An arginine, just after a proline near the start of a helix, is the most distinctive residue at this site on a bacterial DUF4148 domain-containing protein. Around it, small alanines sit among long, charged side chains. The binder is an antibody Fv. All structures and binding effects here are predictions, so they may be mistaken.

Target: MLAVASATPVLAGPDETPGIDRREQRQEERIQDGVRSGALTPREAAKLEAEQARIRAKEQAMKADGVVTRGERKELQRDLDRSSRHIAREKHDKQGR

Starting design: VH: QVQLVQSGAEVKKPGSSVKVSCKASGGTFSNLTASWVRQAPGQGLEWMGGIITEFDLINYAQKFQGRVTITADESTSTAYMELSSLRSEDTAVYYCARVSDSGSGDSDSYFIALEIWGQGTTVTVSS VL: QSALTQPASVSASPGQSITISCTGTSSDVGGIRYVSWYQQHPGKAPKLLIFDVNKRPSGVSHRFSGSKSGNTASLTISGLQAEDEADYYCASGIIVVNIVFGTGTKVTVL

The two are predicted to dock like this:
């Protein structure tokens, strides 16, 4: 019987942000769902996507030196928290229409 | 009437880059918006990315992420698209197109149609 | 990013009507929301025919009409004329955010 040794890393690399990446993907899905359902107008969706694009640009700038610090990760998470609330607010307002 | 005028045809070698310009002329210009769409010979339309300067939004299709850069110069009413690491399959006609330049600010049609198209720029990638 | 499915070709005689379908891939939320249609003659840039499912920009003939049901949009060309011979593309989404083009349909006037 062959033993399979896993060499899979336990931790993300110093410039990897997998939790942030998952949140970015989920928030993008929420915006797209809002567009398809009519809960977001095209202008509202474009404004939310601009927020998402700014978060991704900040993340790329932080990654430029090969390390994303713990403080930088917390800043990105706070930005994503704020954007998540904005997505929810805009979708809720449209549902009452 | 606003027209979009693109830079001229280019012949490029594999591994190089190309930068295509798209200038608005005629009529009144406000917030710059532009999408870039390409069409390989005998193929359909493929969205590459776009920019809305009002929202500081630059967005790219996933297929081109990392190879395409879209910029704008509002002072000259010109948008640019640069595609790097060219391959033979990048041979295509590259179009710029815009959503409405004269939207009322309340109209959602402003964001859902490509109303004005440039003439296209042929880029040929060959050794 | 998947393309919207269109028939590869459609043909009819002058004066007849044709309909071109545009179908999105499966989705839990169902269907496409914002649809536009573009006409492209050989060697020319695309031209907008229809936006927001069924709206015609100024200067586009009333012979072009659009509709949507579920995940399928349709372009109808009535009173087919020789100059309608072209390629036709649907697109779905919001410009700069998530636009996707259809595979294209060649219309031939017999």
């Amino acid at each position: 019987m062959l033993a399979v040794a896993s060499a899979t890393p336990v931790l993300a690399g110093p410039d990897e942000t997998p939790g942030i990446d998952r949140r970015e993907q989920r928030q993008e899905e929420r915006i797209q769902d809002g567009v398809r359902s009519g809960a977001l107008t095209p202008r509202e969706a474009a404004k939310l996507e601009a927020e998402q694009a700014r978060i991704r640009a900040k993340e790329q700038a932080m990654k430029a030196d090969g390390v994303v610090t713990r403080g930088e990760r917390k800043e990105l998470q706070r930005d994503l928290d704020r954007s998540s609330r904005h997505i929810a607010r805009e979708k809720h307002d449209k549902q009452g229409r | 009437q606003v027209q979009l005028v693109q830079s001229g045809a280019e012949v490029k070698k594999p591994g190089s880059s190309v930068k295509v310009s798209c200038k608005a002329s005629g009529g009144t210009f406000s917030n710059l918006t532009a999408s870039w769409v390409r069409q390989a010979p005998g193929q359909g339309l493929e969205w590459m990315g776009g920019i809305i300067t009002e929202f500081d939004l630059i967005n790219y299709a996933q297929k081109f992420q990392g190879r395409v850069t879209i910029t704008a110069d509002e002072s000259t009413s010109t948008a640019y698209m640069e595609l790097s690491s060219l391959r033979s399959e990048d041979t295509a006609v590259y179009y710029c197109a815009r959503v409405s330049d004269s939207g009322s600010g309340d109209s959602d049609s402003y964001f859902i149609a490509l109303e004005i198209w440039g003439q296209g720029t042929t880029v040929t990638v060959s050794s | 990013q998947s393309a919207l499915t269109q028939p590869a070709s459609v043909s009819a005689s002058p004066g007849q009507s044709i309909t071109i379908s545009c179908t999105g891939t499966s989705s839990d939320v169902g269907g496409i929301r914002y649809v536009s249609w573009y006409q492209q003659h050989p060697g020319k840039a695309p031209k907008l025919l229809i936006f927001d499912v069924n709206k015609r920009p100024s200067g586009v003939s009333h012979r072009f009409s659009g509709s949507k049901s579920g995940n399928t949009a349709s372009l109808t060309i009535s009173g087919l004329q020789a100059e309608d011979e072209a390629d036709y593309y649907c697109a779905s989404g919001i410009i700069v955010v998530n636009i996707v083009f259809g595979t294209g349909t060649k219309v031939t006037v017999l």

Numbering runs sequentially along each chain. Binder residues are marked VH or VL, and unmarked residues, such as that arginine, R43, are the target's.

## Variant 1: Glutamine, tryptophan and aspartate

VH E54Q neutralizes the salt-bridge partner of R43, VH F55W enlarges a ring lying against R43, A46 and K47, and VL S27D replaces a serine that grazes R36. By the model, this variant is less likely to bind than the starting design. It has no reliable placement, and the missing charge is one plausible cause.

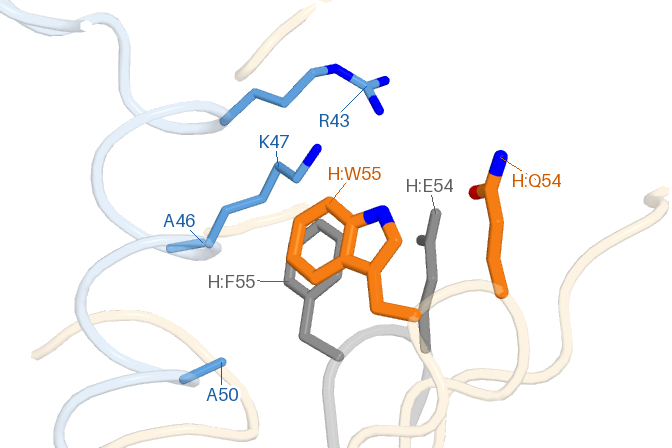
VH F55W and E54Q near target R43, A46 and K47, with old side chains gray, new ones orange and target residues blue. Each close-up shows one of several predicted models, with close polar atoms joined by dashes; some don't hold up in repeat predictions, and the text doesn't count them.

## Variant 2: Neighbors in CDR-H2

VH F55W returns with VH D56G, which removes an aspartate with no lasting target contact. The model rates binding less likely. The tryptophan keeps A46 and K47, and its backbone hydrogen-bonds to R54, but it leaves R43 and the VH E54 salt bridge breaks. A bulkier ring or a looser loop could be responsible.

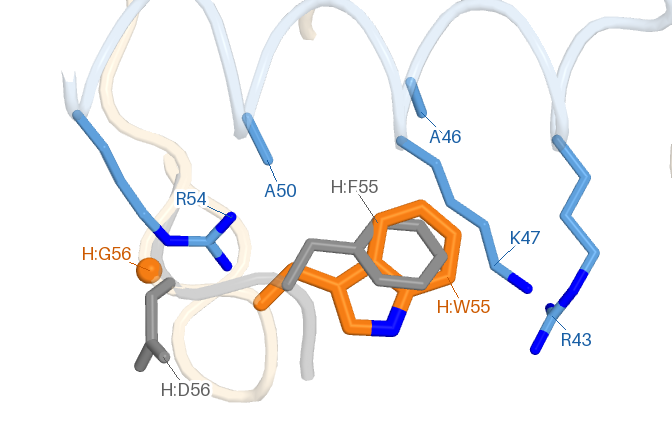
VH F55W and D56G with target R43, A46, K47 and R54.

## Variant 3: Mutations across four loops

VH F55N swaps the ring beside R43 for an amide. VH D108Y and VL I94L alter residues touching P42 (the isoleucine also meets V35), and VL V29Y alters one against R36. Predicted binding becomes less likely, and the pose is uncertain. Asparagine probably covers A46 poorly, though any of these mutations could contribute.

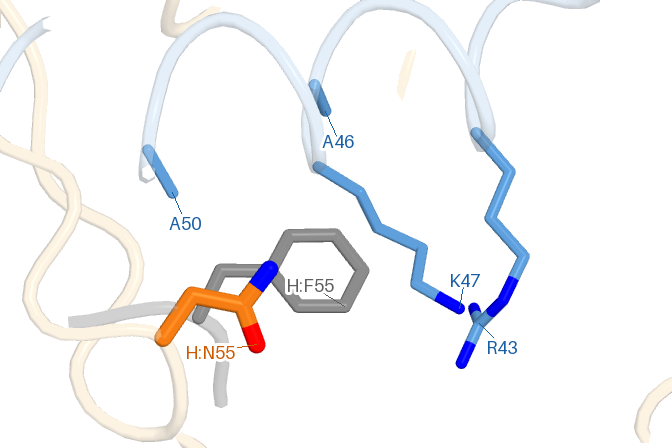
VH F55N overlaid on the earlier pose, near target R43, A46 and K47.

## Variant 4: Polar side chains

VH F55D and F111Q replace the rings flanking R43, the second of which also touches P42. VL V97Q replaces a valine against A46 and E49, and VL N98H changes a hydrogen-bond partner of Q32. This variant is far less likely to bind, by the model, which cannot place it with confidence. Removing so much nonpolar surface probably outweighs any attraction between aspartate and R43.

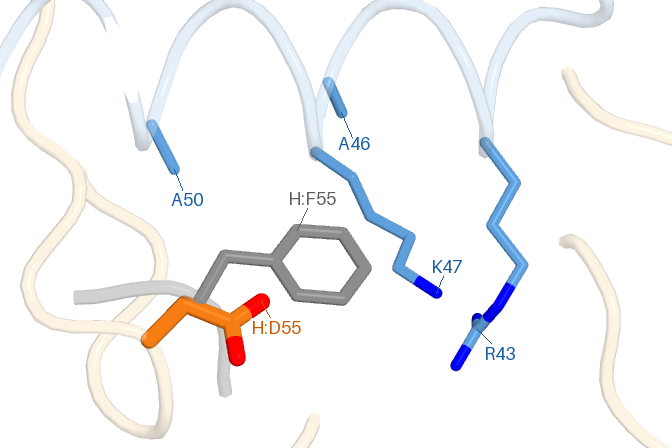
VH F55D overlaid on the earlier pose, near target R43, A46 and K47.

## Variant 5: CDR-L1 and CDR-H3

VL V29A shortens the valine against R36, and VH I112Y replaces an isoleucine on P42. VL G30W and VH S104D change positions without steady contacts. The model finds this variant more likely to bind, making it the best design so far.

VL W30 spreads across Q32, V35 and E49, while VL A29 meets Q32 and hydrogen-bonds to R36 through its backbone. VH Y112 stays on P42, and VH D104 remains unengaged. VL R33 gains G38 and VL Y34 bonds to the L40 backbone, though VH L57 leaves E49 and VL N98 loses its packing against Q32. A broad ring covering the nonpolar V35 is a likely benefit, but no mutation is tested alone.

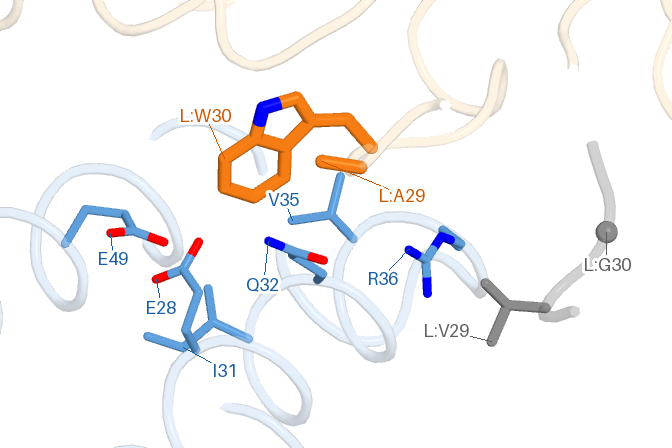
VL G30W and V29A near target Q32, V35, R36 and E49, with the old binder overlaid on the new pose.

## Variant 6: Small hydroxyl side chains

VL W30S removes the ring over Q32, V35 and E49, VH E54T removes the charge paired with R43, and VH S107T alters a serine brushing R43. Binding is far less likely, by the model. No dependable pose emerges, perhaps because both ends of the interface lose an anchor together.

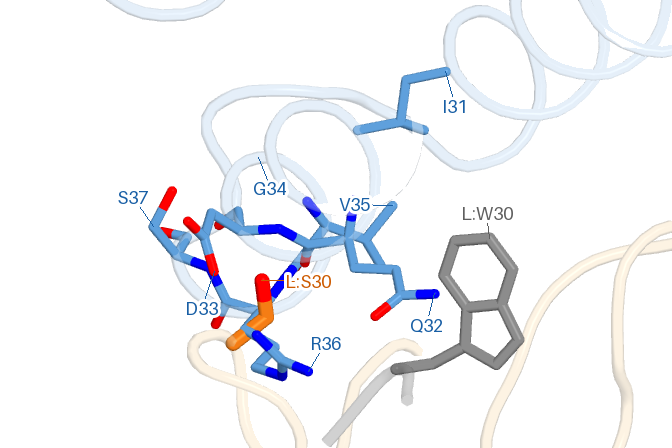
VL W30S overlaid on the earlier pose, near target Q32, V35 and R36.

## Variant 7: The rings around R43

VH F55L replaces the ring on R43, A46 and K47, where the backbone now also bonds to R54. VH F111W enlarges the ring on P42, R43 and A46. The model makes this variant much less likely to bind.

The tryptophan keeps its position's contacts, but the leucine holds only A46. The VH E54 salt bridge disappears, and VL W30 leaves E49. Phenylalanine's flat face may support the arginine in a way leucine cannot.

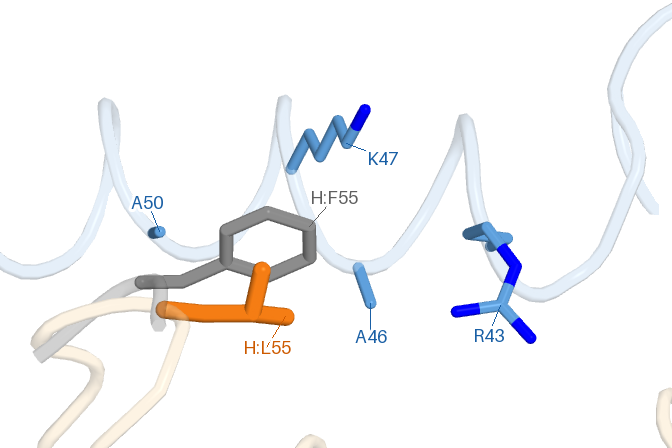
VH F55L with target R43, A46 and K47.

## Variant 8: Aliphatic for aromatic

VH F55M replaces the same phenylalanine, and VL W30I replaces the tryptophan over Q32, V35 and E49. By the model, binding is far less likely, and the placement is unreliable. Both new residues are hydrophobic, which suggests that ring shape matters at one or both positions.

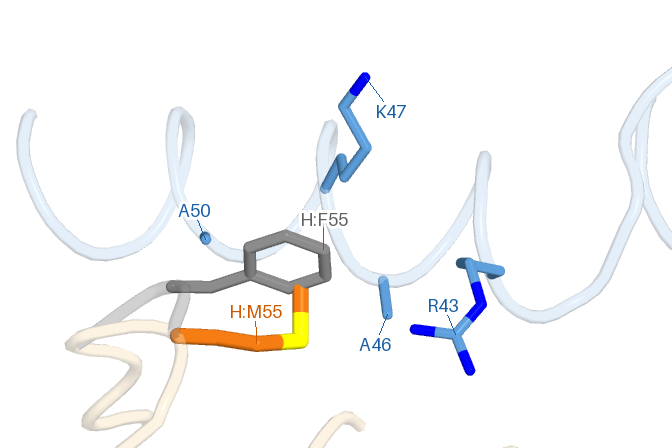
VH F55M near target R43, A46 and K47.

## Variant 9: Tyrosine and threonine

VH L57Y replaces a leucine touching A50, and VL V96T changes a valine with no steady contact. This variant is more likely to bind, by the model, and becomes the best design so far.

The tyrosine spans E49, A50 and A53, while the threonine stays off the target. Alanines leave room for a ring to lie close to a helix, so the tyrosine is the likelier contributor.

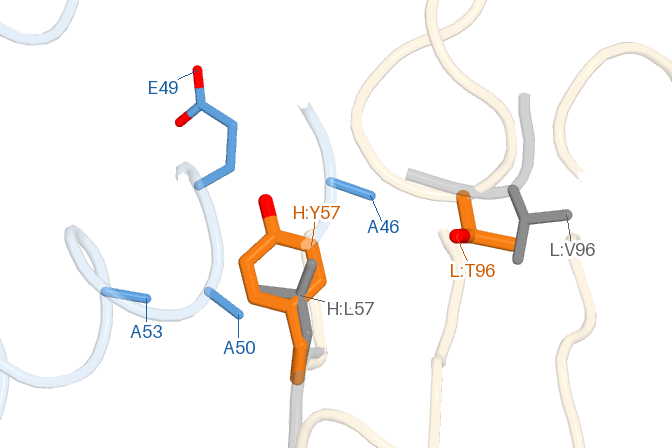
VH L57Y and VL V96T with target E49, A50 and A53.

## Variant 10: Both CDR3 loops

VH D108P changes a residue now without steady contact, VH Y110G removes a ring skimming R43, and VL V97T adds polarity against A46 and E49. The model judges binding far less likely.

The pose shifts: VL T97 moves to Q32 and V35, VL T96 meets A46, and VL R33 bonds to the backbones of R36 and S37. Those gains apparently cannot offset VH F55 losing R54, VH Y57 losing A53 and VH Y112 losing P42.

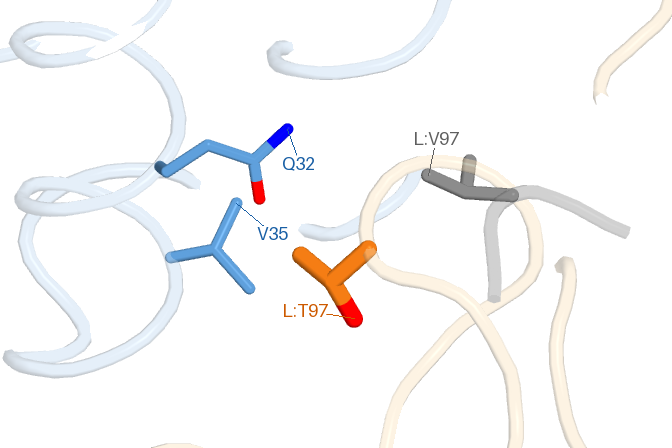
VL V97T near target Q32 and V35, with the old binder overlaid on the new pose.

## Variant 11: Three reversions and a glycine

VH Y57L reverts the tyrosine on E49, A50 and A53. VL A29V and W30G revert the pair covering Q32, V35 and R36, and VH Y110G again removes the ring near R43. This combination is much less likely to bind, by the model.

The leucine reaches only A50, the reverted VL pair scarcely meets the target, and backbone bonds from VH F55 to R54 and VL D28 to R36 vanish. The larger rings probably help seat their whole loops.

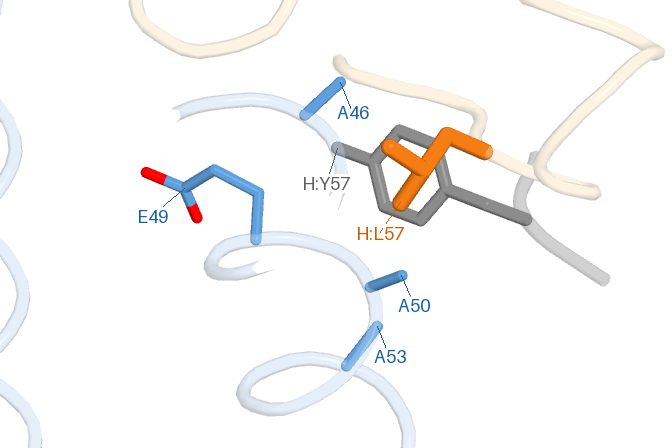
VH Y57L with target E49, A50 and A53.

## Variant 12: Glycine and threonine

VH S100G changes a serine with no steady contact, while VL V97T again replaces the valine on A46 and E49. The predicted chance of binding falls sharply.

VL T97 only brushes Q32, and VL T96 takes over A46 and E49. VL D28 and VL R33 lose contacts with R36, and VL A29 leaves Q32. A rearranged CDR-L3 may be disturbing CDR-L1, though the glycine could also matter.

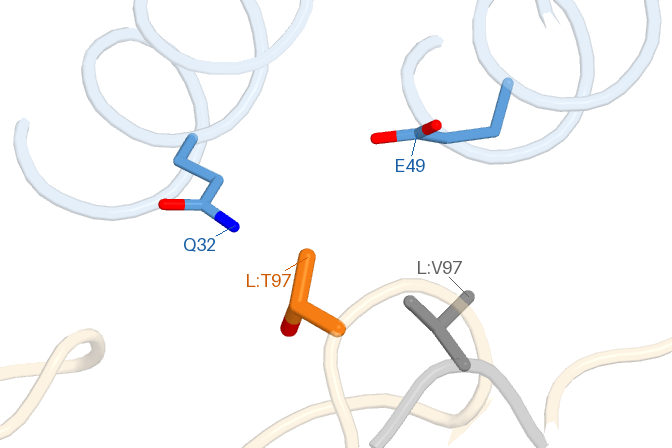
VL V97T near target Q32 and E49, with the old binder overlaid on the new pose.

## Variant 13: Around A46 and R36

VH I52Q replaces an isoleucine grazing A46, and VH F55W enlarges the ring on R43, A46, K47 and A50. VL R33K changes an arginine against R36 and G38, and VL V97A trims the valine on A46 and E49. The model finds binding far less likely and settles on no clear pose. Altering several neighbors of A46 at once may spoil the fit.

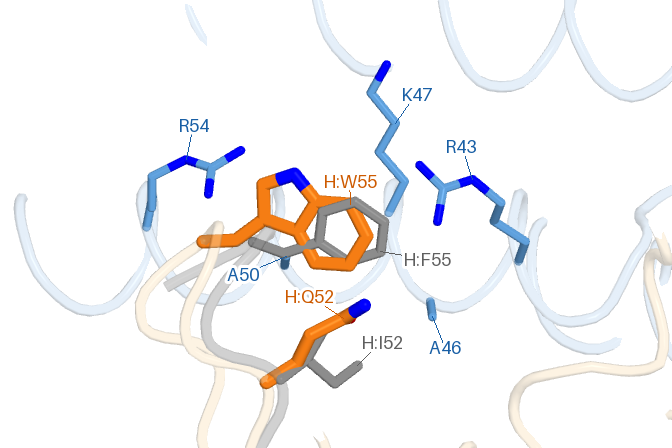
VH F55W and I52Q overlaid on the earlier pose, near target R43, A46 and K47.

## Variant 14: Proline and glycine in CDR-H3

VH D108P and Y110G return by themselves, replacing the unengaged aspartate and the ring skimming R43. Binding is about as likely as before, by the model, and the best design so far stands.

The proline makes no steady contact, and the glycine just brushes P42 and R43. Since variant 10 differs only by VL V97T, that mutation accounts for the drop in that setting.

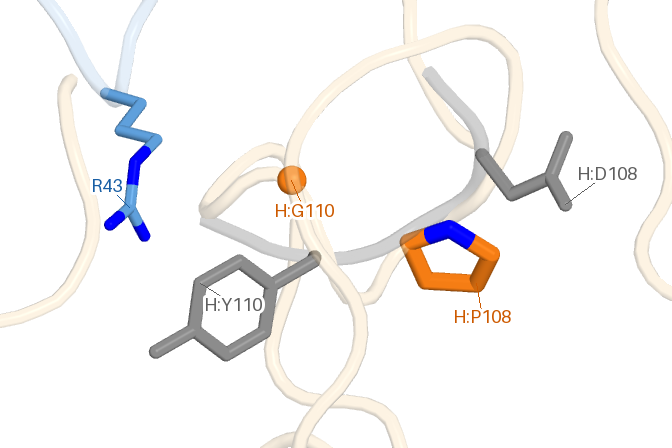
VH Y110G and D108P near target R43.

## Variant 15: Proline, threonine and alanine

VL V97T again replaces the valine on A46 and E49, joined by VH D108P and VL I99A at positions without steady contacts. By the model, this variant is more likely to bind, and all three mutations are kept.

None of the new residues steadily touches the target. VL Y34 gains a hydrogen bond to the G38 backbone, while VH F55 loses A50, VH F111 loses P42 and VL I94 loses V35. These contacts do not explain the gain. The smaller VL A99 may let its loop accommodate the threonine, whose effect seems to depend on context.

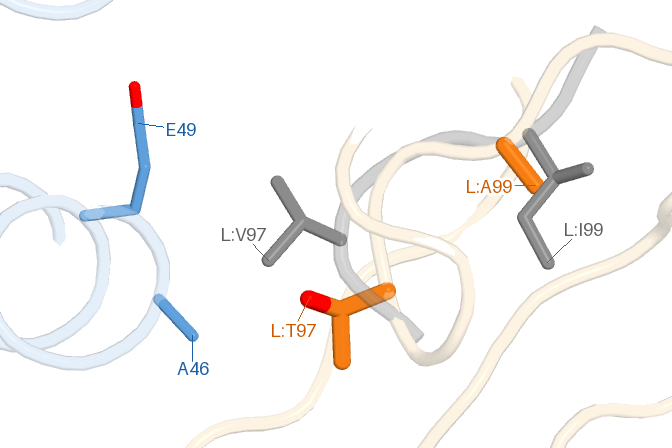
VL V97T and I99A near target A46 and E49.

## What this target wants

Variant 15 is the overall best, with a confidently modelled interface, and is predicted to be far more likely to bind than the start. It carries VH L57Y, S104D, D108P and I112Y, plus VL V29A, G30W, V96T, V97T and I99A.

Final design: VH: QVQLVQSGAEVKKPGSSVKVSCKASGGTFSNLTASWVRQAPGQGLEWMGGIITEFDYINYAQKFQGRVTITADESTSTAYMELSSLRSEDTAVYYCARVSDSGDGDSPSYFYALEIWGQGTTVTVSS VL: QSALTQPASVSASPGQSITISCTGTSSDAWGIRYVSWYQQHPGKAPKLLIFDVNKRPSGVSHRFSGSKSGNTASLTISGLQAEDEADYYCASGIITTNAVFGTGTKVTVL

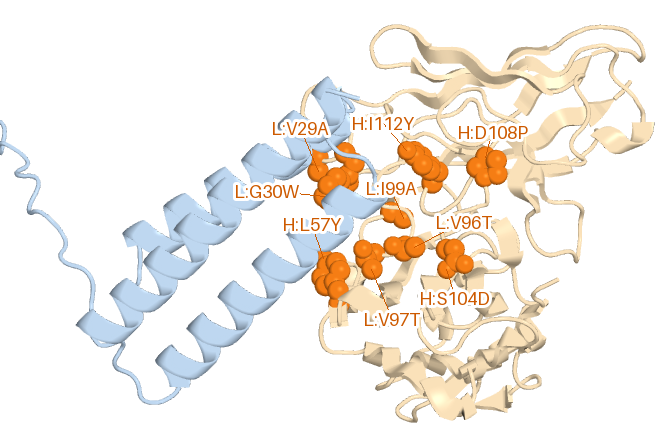
The final complex, target pale blue and binder pale orange, with side chains that differ from the start as orange spheres.

The predictions favor aromatic rings over this site's small nonpolar residues: VH Y57 across A50 and A53, VH Y112 on P42, and VL W30 over V35 and neighboring Q32. At R43 they favor an acid, VH E54, flanked by VH F55 and VH F111, which also cover A46 alongside VL I94. R36 pairs with the backbone of VL D28 and the small VL A29, while VL Y34 lies along the G38–T41 loop and hydrogen-bonds to its backbone.

They disfavor neutralizing VH E54, shrinking VL W30 or replacing VH F55 with anything tried, although those mutations always come with others. Threonine at VL position 97 is favored only alongside VH D108P and VL I99A, so avoid transferring it by itself.